# Residue replacements in a minibinder designed against MoaE

The starting design was a 73-residue minibinder with no reliably predicted position on its target, the molybdenum cofactor biosynthesis protein MoaE from Methanocrinis. All structures and outcomes below came from computational prediction, not measurement, and real binding may differ.

Target sequence: MTGEDPYPPRRQVLIAEEGFSMDEAIEAVKRDDAGAVVAFIGTVRDDGIDSLHLETYKEAAEEELLAIREEALARFGLLEAVVIHRSGRLRIGDEIVIVACSAAHRREAFDGCRYILEELKRRASIWKKEVGPAGERWLEVGGDPAQARPGEERSHEERDGLEAG

Starting binder sequence: RRTIEVDARGDTAELDEDGTFYFSVNGKEYEFTGDAATEQALKQLRVIAFLLRRGEPPEPSEPFPFRLRELSQ

Predicted complex (target, then binder):
């Protein structure tokens, strides 16, 4: 029961265990000085599975999402951004994530939205498990999850060298 | 050894050629080895550093096992 509450920063990123309102997320980034709002919504695709289970350590994941959001605000001049990612068990068609950004003009809003999405996929401590008739399978970052992965992956040095700096 | 940034808070680690991370939290030194590709190991390390900073003992859990050892002795 602390009297203080962390209202402003936490509303900007959230790990949502039960679902989220896309409309509320979009309304949260609207501003009178914004000429553009861009939102990305990820959904569970039917890849022959029954459900998708998203595991996370909520507080750590929220810390990382907040950092990614702040980077995007600074780099692209966004006016506001909201990131909500689900955790728990999802069925086909359920929403996994929304990334909503506002900016004065559309280019910055698109660029910021893309940045946040790409970075959360690389950095956020959220793990995905597919559950279906063939059993359960954890998905890994950086590989091709559509292939049977005995862990023999190309290994290494060239996993996307795009960021080699 | 390579110095890498663990999180946006400025935590860093040294990454060995064997895939072992060495880092410090609250004045204590640790050795961490994940059981996954480097990007996944780094995600695990971020959670571990977060927990250690809060004084909470990290626990190995799904989806990836790990080894963590304190070196300050």
């Amino acid at each position: 029961m602390t009297g203080e509450d962390p209202y402003p920063p936490r509303r900007q990123v959230l790990i949502a265990e039960e679902g989220f309102s896309m409309d509320e997320a979009i309304e949260a980034v609207k501003r009178d000085d914004a000429g553009a709002v861009v939102a990305f919504i990820g959904t569970v695709r039917d890849d022959g599975i029954d459900s998708l289970h998203l595991e996370t350590y909520k507080e750590a994941a929220e810390e990382e999402l907040l950092a990614i959001r702040e980077e995007a605000l600074a780099r692209f001049g966004l006016l506001e951004a909201v990131v909500i990612h689900r955790s728990g068990r999802l069925r086909i068609g359920d929403e996994i994530v929304i990334v909503a950004c506002s900016a004065a003009h559309r280019r910055e809003a698109f660029d910021g939205c893309r940045y946040i999405l790409e970075e959360l996929k690389r950095r956020a401590s959220i793990w995905k498990k597919e559950v279906g008739p063939a059993g359960e399978r954890w998905l890994e970052v950086g590989g091709d999850p559509a292939q049977a992965r005995p862990g023999e992956e190309r290994s290494h040095e060239e996993r996307d060298g795009l960021e080699a700096g | 050894r390579r110095t890498i940034e663990v999180d946006a808070r400025g935590d860093t680690a040294e990454l060995d050629e064997d895939g072992t991370f060495y880092f410090s939290v609250n004045g204590k030194e640790y050795e961490f080895t994940g059981d996954a590709a480097t990007e996944q190991a780094l995600k695990q390390l971020r959670v571990i550093a977060f927990l250690l900073r809060r004084g909470e003992p990290p626990e190995p859990s799904e989806p990836f096992p790990f080894r963590l050892r304190e070196l300050s002795q």

Each variant was built on, and compared with, the parent sequence, meaning the best design up to that point. Residues belong to the binder unless identified as the target's.

## 1. Variant R9→Y, E39→Q, F64→M

R9 and F64 lay in loops and E39 in the first helix, none with assignable contacts. This set of replacements was predicted to underperform the parent sequence. The variant had shed two charged side chains but still lacked a dependable pose, leaving the decline unexplained.

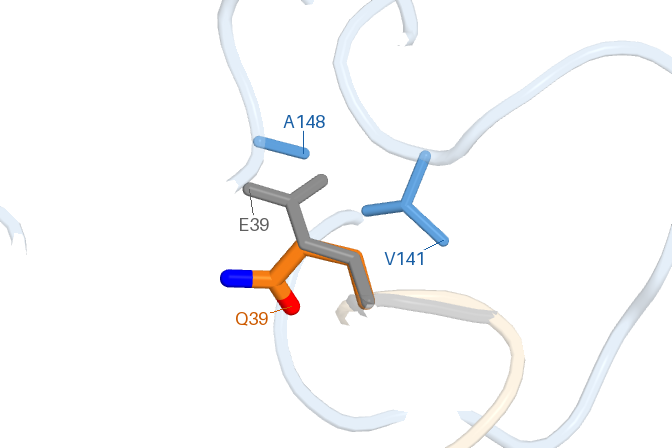
E39→Q near target V141 and A148, with the parent overlaid on the variant's pose; in close-ups the old side chain is gray, the new one orange and target residues blue. Only one of the repeated predictions is pictured each time, with dashes for its possible hydrogen bonds; the text counts only contacts that most of the models share.

## 2. Variant Q40→R, V47→F, F50→R

These positions lay in the first helix and had no established partners. With the replacements, predicted binding got worse. Two arginines were added and an aromatic ring was effectively moved along the helix, but the binder's placement remained too uncertain to suggest a cause.

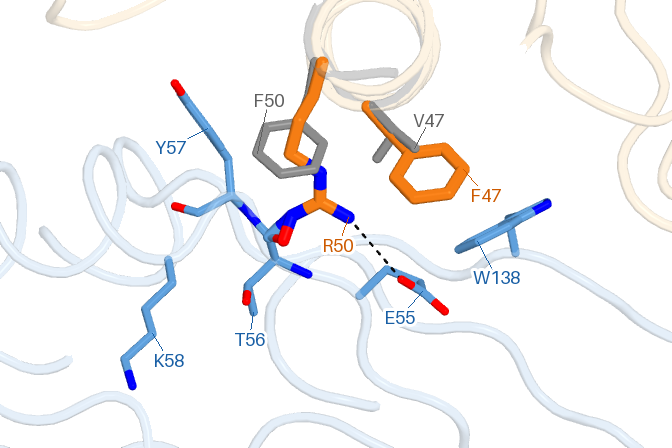
F50→R and V47→F near target E55, Y57, K58 and W138, with the parent overlaid on the variant's pose.

## 3. Variant R46→Q, R54→V, E62→A

Two arginines in the first helix and a loop glutamate, all without known contacts, were neutralized. The model suggested a looser binder than the parent sequence. No trustworthy interface emerged against which to interpret the lost charges.

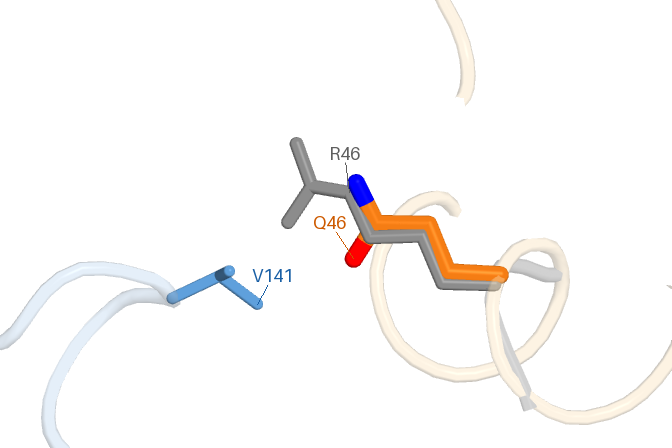
R46→Q near target V141, with the parent overlaid on the variant's pose.

## 4. Variant R54→N, E56→F, P63→W

Helical R54 became a neutral amide, and loop residues E56 and P63 became aromatic; none had a defined partner. The set was computed to underperform the parent sequence. The added rings did not settle the binder in any one place.

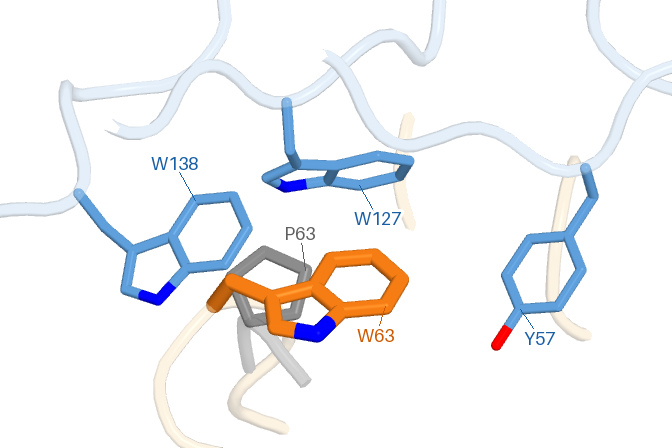
P63→W with target Y57, W127 and W138.

## 5. Variant E62→Q

Loop residue E62, whose contacts were undetermined, lost its charge while keeping its size. Predicted binding stayed about where it was. Q62 made no persistent contact with the target, consistent with the small effect, and the parent sequence was retained.

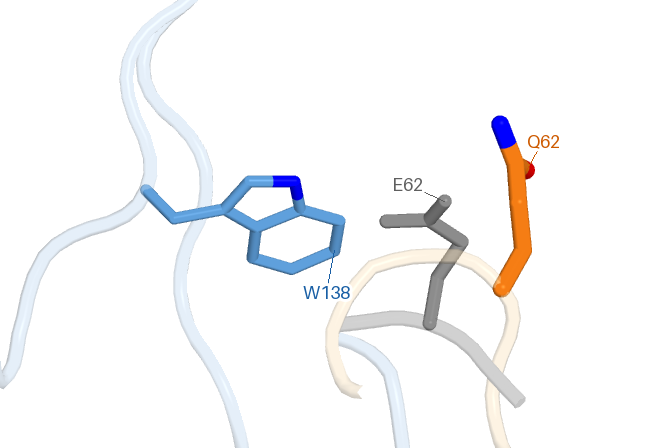
E62→Q near target W138.

## 6. Variant R9→Y, P63→Y, F64→K

Two tyrosines and a lysine replaced loop residues whose partners were unknown. The result was expected to bind more loosely than the parent sequence. Its pose was unresolved, so no contact could account for the difference.

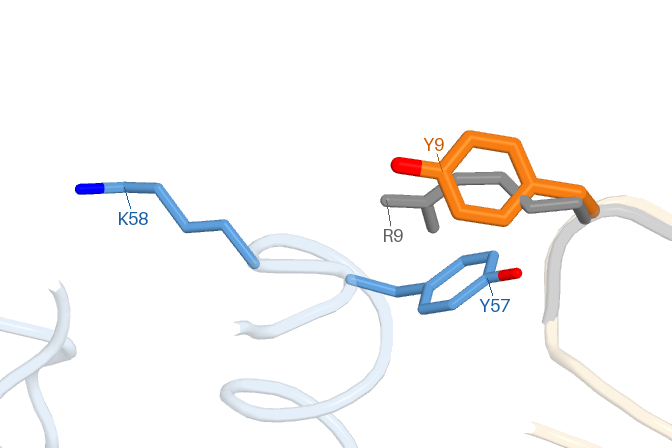
R9→Y near target Y57 and K58, with the parent overlaid on the variant's pose.

## 7. Variant R9→D, P57→K, P63→F

The charge at position 9 was reversed and two prolines were removed, all in loops without assignable contacts. The variant fell below the parent sequence in the predictions. Removing prolines can make a loop more flexible, but without a reliable pose this explanation remained speculative.

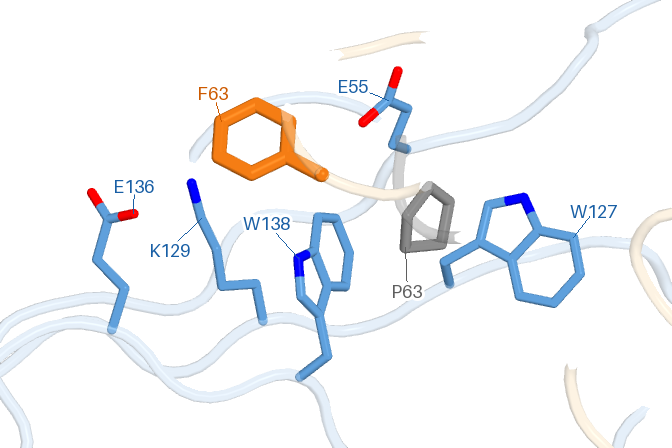
P63→F with target E55, W127, K129, E136 and W138.

## 8. Variant E39→D, V47→A, L51→F

In the first helix, whose contacts were undefined, two side chains were shortened and one enlarged. Modelled binding worsened. The binder again had no settled position, and the structure offered no reason for the loss.

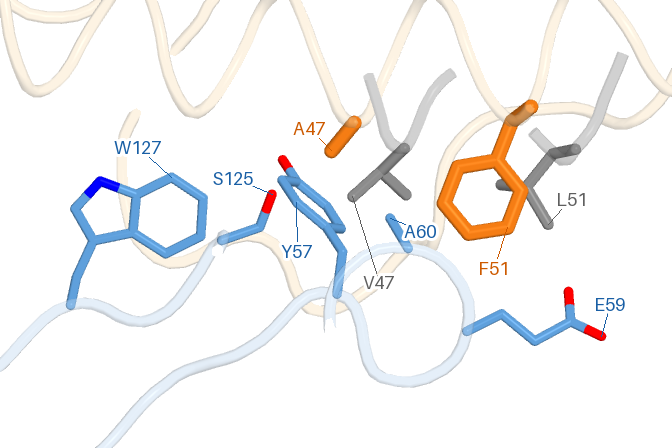
V47→A and L51→F with target Y57, E59, A60, S125 and W127.

## 9. Variant D7→N

Loop residue D7, with no established partner, was exchanged for its neutral amide. This was predicted to give a tighter binder, and the variant became the parent sequence.

The binder could now be placed on the target, with N7 just brushing target E64. So light a contact was unlikely to supply much attraction. More plausibly, removing the negative charge relieved repulsion from the acidic target helix bearing E63 and E64.

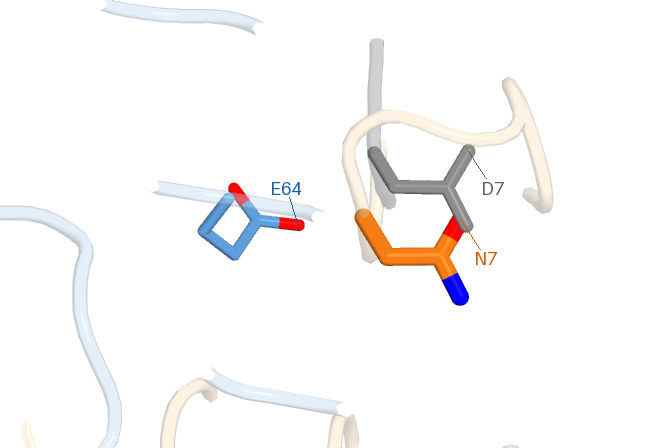
D7→N beside target E64.

## 10. Variant A8→S, P63→F, F64→M

All three positions lay in loops. The backbone of A8 hydrogen-bonded to target E64, P63 rested against target W138, and F64 against target W127. The set was predicted to outperform the parent sequence by a wide margin and was carried forward.

S8 kept the backbone bond and added hydrogen bonds to target E64 and R123. F63 lay against target E55, Y57, W127 and W138 and formed a backbone hydrogen bond to that W127, while M64 contacted target Y57 and W127. The pose shifted, bringing E39 and K43 against target R122 and E62 against target W138; K43 left target W127, and F50 left target E63.

A hydroxyl among charged residues and a ring among aromatic ones probably both suited their surroundings, though their contributions could not be separated. P63→F and F64→M had each appeared in a poorer variant of the starting design, so any benefit apparently depended on context.

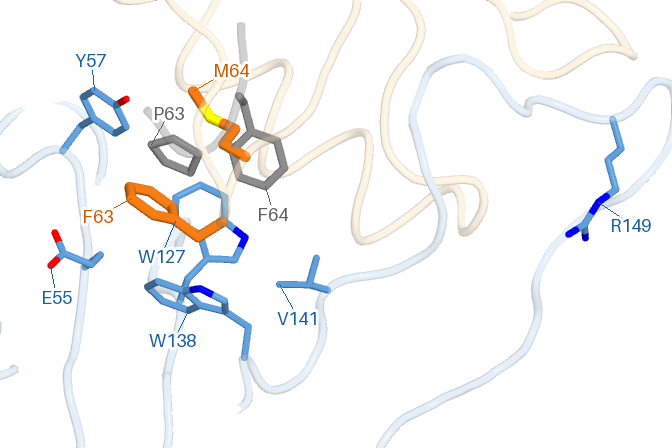
P63→F and F64→M with target E55, Y57, W127 and W138.

## 11. Variant D18→H, K43→I, F50→M

Loop residue D18 grazed target R149 and P150. In the first helix, K43 contacted target R122 and S125, formed a salt bridge with target E140, hydrogen-bonded to the backbone of target K121, and used its own backbone to bond to target S125. F50 lay against target E59 and A60. With the replacements, predicted binding became much worse.

H18 had no lasting contact, and M50 kept the partners of F50. I43 touched target R123, S125, W127 and V141 but made none of the lysine's polar bonds. In the shifted pose, Q40 reached target V141, but S8 lost a hydrogen bond to target E64 and V47 left target W127. The β-branched isoleucine may have seated the helix poorly, although the other replacements could also have been responsible.

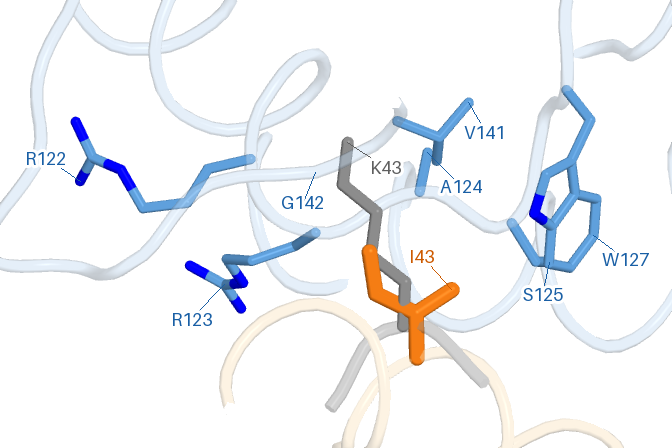
K43→I with target R122, R123, S125, W127 and V141.

## 12. Variant D35→T, A37→E, E62→D

Among these loop residues, D35 hydrogen-bonded to the backbone of target G142, A37 had no regular partner, and E62 lay against target W138. The variant was expected to bind far more loosely than the parent sequence.

The binder adopted a different pose, in which neither T35 nor E37 held a contact and D62 hydrogen-bonded to target Y57. Losing the contacts with target G142 and W138 may have undermined the earlier arrangement.

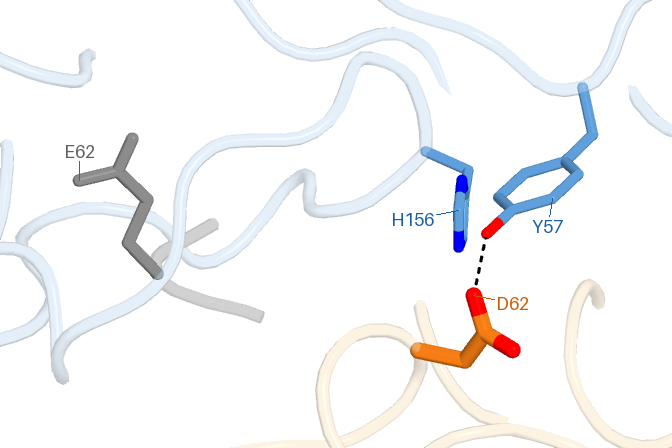
E62→D near target Y57 and H156, with the parent overlaid on the variant's pose.

## 13. Variant A36→K, A37→S, K43→M

Loop residues A36 and A37 had no stable target contacts, whereas helical K43 made its polar bonds to target K121, S125 and E140 and touched target R122. This set was predicted to outperform the parent sequence and took its place.

K36 and S37 likewise lacked stable contacts. M43 gave up the salt bridge and the bond to target K121, but kept the backbone bond to target S125 and nestled against target S125, I126, W127 and V141. As the pose shifted, F50 regained target E63 and E39 left target R122.

The lysine's charge was therefore dispensable here. Flexible, unbranched methionine may have fitted this largely nonpolar patch without disrupting the backbone bond that the isoleucine variant had lost, although its effect was not isolated.

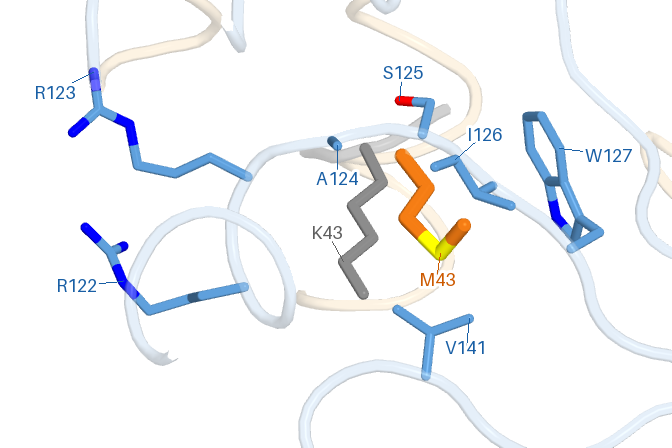
K43→M with target R122, S125, I126, W127 and V141.

## 14. Variant M43→A, R54→Y, F63→W

In the first helix, M43 occupied the patch around target I126 and V141, and R54 formed a salt bridge with target E59. Loop residue F63 sat among target E55, Y57, W127 and W138. Computed binding deteriorated sharply with these replacements.

The pose shifted, and A43 only skimmed target S125, W127 and V141. Y54 had no consistent partner. W63 kept the phenylalanine's neighbors but lost the backbone bond to target W127. Reduced nonpolar contact, a missing charge pair and an oversized ring were all plausible contributors.

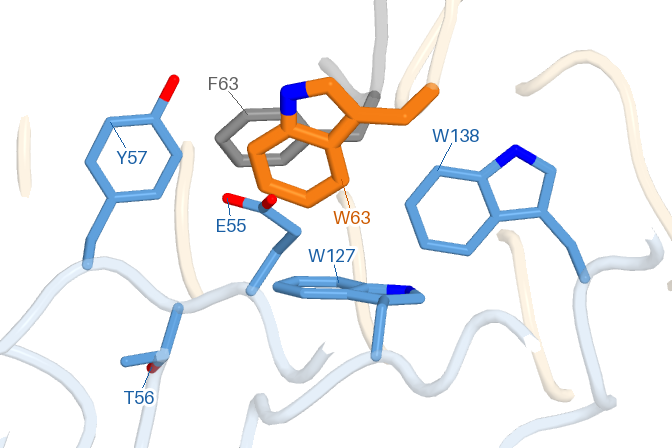
F63→W with target E55, T56, Y57, W127 and W138.

## 15. Variant R46→E, F50→N, E62→W

Helical R46 contacted target E64 and R123 and hydrogen-bonded to the latter's backbone. F50 covered target E59, A60 and E63, and loop residue E62 both touched and hydrogen-bonded to target W138. The model indicated a much looser binder than the parent sequence.

The variant could no longer be placed reliably, so new contacts were unknown. A glutamate at position 46 may have been repelled by target E64, and asparagine would have offered less packing surface than phenylalanine.

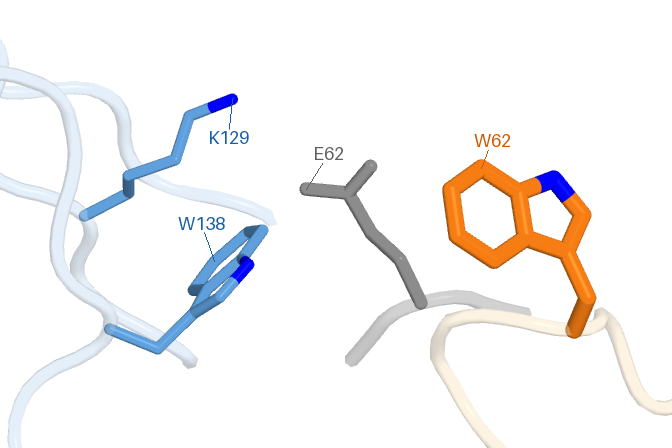
E62→W near target K129 and W138, with the variant overlaid on the earlier design's pose.

## 16. Variant R9→Q, F50→T, E62→R

Loop residue R9 formed a salt bridge with target E63, F50 lay along the same target helix, and E62 was bonded to target W138. The set was predicted to fall far short of the parent sequence.

Q9 still touched target E63 but could not pair charges with it. T50 contacted target A60 and hydrogen-bonded to target E63, while R62 only brushed target E55. The shifted pose put R46 near the similarly charged target R122 and broke the backbone bond between F63 and target W127. The new hydrogen bond probably could not offset these combined costs.

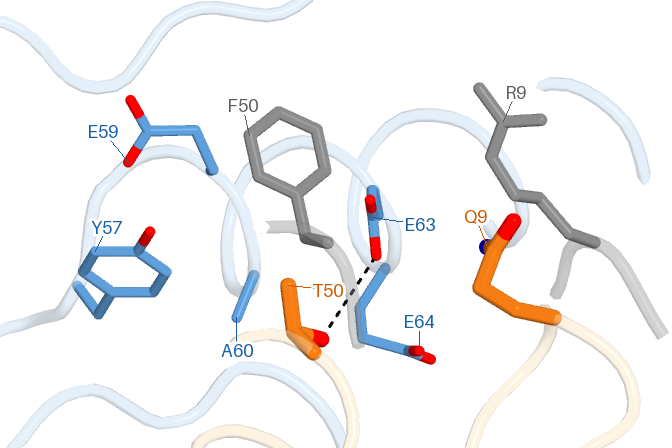
F50→T and R9→Q with target Y57, E59, A60, E63 and E64.

## 17. Variant S8→P

Loop residue S8 hydrogen-bonded to target E64 and R123, including a bond from its backbone to the glutamate. With proline in its place, predicted binding got much worse.

P8 rested against target E64 and A67 without hydrogen bonds, and M43 lost contact with target I126. Proline has neither a hydroxyl nor a backbone NH, and it restricts loop geometry. As the only replacement, it pointed to hydrogen bonding or backbone shape at this position as important to the modelled interface.

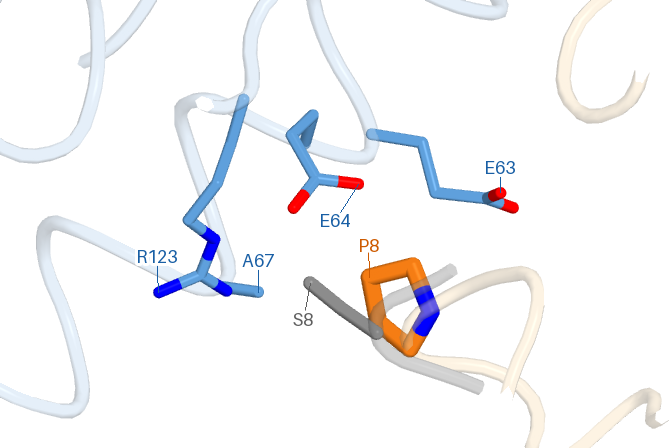
S8→P with target E63, E64, A67 and R123.

## 18. Variant N7→H, E59→R, E62→K

In the binder's loops, N7 lightly touched target E64, E59 grazed target Y57, and E62 was bonded to target W138. The replacements were expected to loosen binding greatly relative to the parent sequence.

No dependable pose remained. The two charge reversals may have been unfavorable, particularly at position 62 near target K129, but no contacts were available to support this.

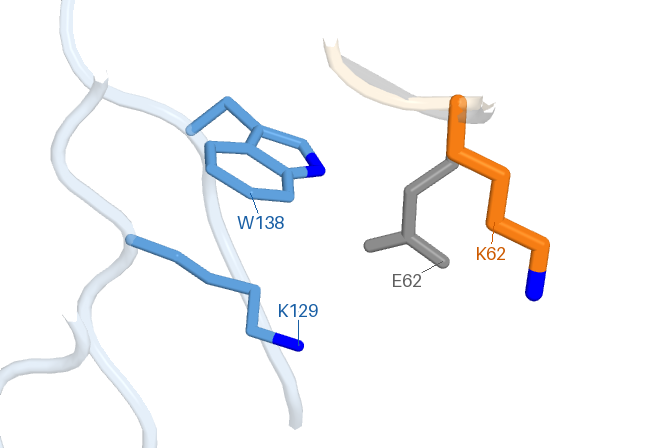
E62→K with target K129 and W138.

## The best design and the target's preferences

Variant 13 was the best overall, carrying D7→N, A8→S, A36→K, A37→S, K43→M, P63→F and F64→M. It had a confidently modelled interface and was predicted to bind far better than the starting design.

Final binder sequence: RRTIEVNSRGDTAELDEDGTFYFSVNGKEYEFTGDKSTEQALMQLRVIAFLLRRGEPPEPSEFMPFRLRELSQ

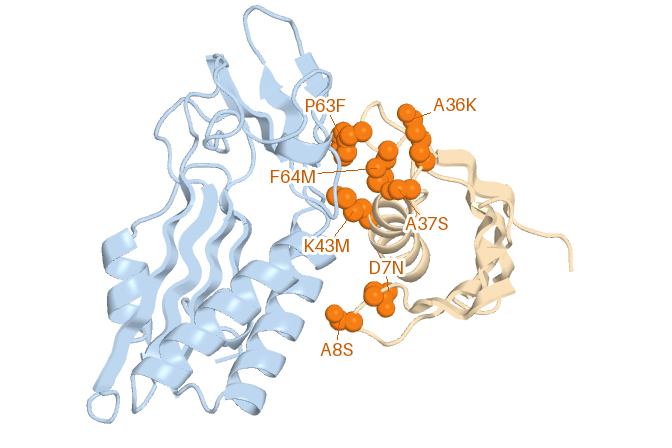
The final complex, with the target pale blue, the binder pale orange and side chains that differ from the start as orange spheres.

Along the target's acidic helix, the predictions favored neutral asparagine over aspartate at binder position 7 and a small hydrogen-bonding residue at position 8. These positions had the most direct evidence, from single replacements. The best design also presented R9 to target E63, R54 to target E59, and R46 to target E64 and the backbone of target R123, with the ring of F50 across target A60.

At the target's aromatic patch of Y57, W127 and W138, the predictions favored nonpolar side chains: F63, with its backbone bond to target W127, supported by M64, V47 and L51. Nearby, they favored a long, unbranched nonpolar residue at position 43, against target I126 and V141 and with its backbone bonded to target S125. Q40 and E62 bordered this region, meeting target E140 and V141 and target W138, respectively.

The predictions argued most clearly against proline at position 8 and a negative charge at position 7. More tentatively, because the replacements came in groups, they disfavored removing the interface arginines, putting small polar residues at position 50, using isoleucine or alanine at position 43, enlarging F63 to tryptophan, and replacing E62 once it had engaged target W138.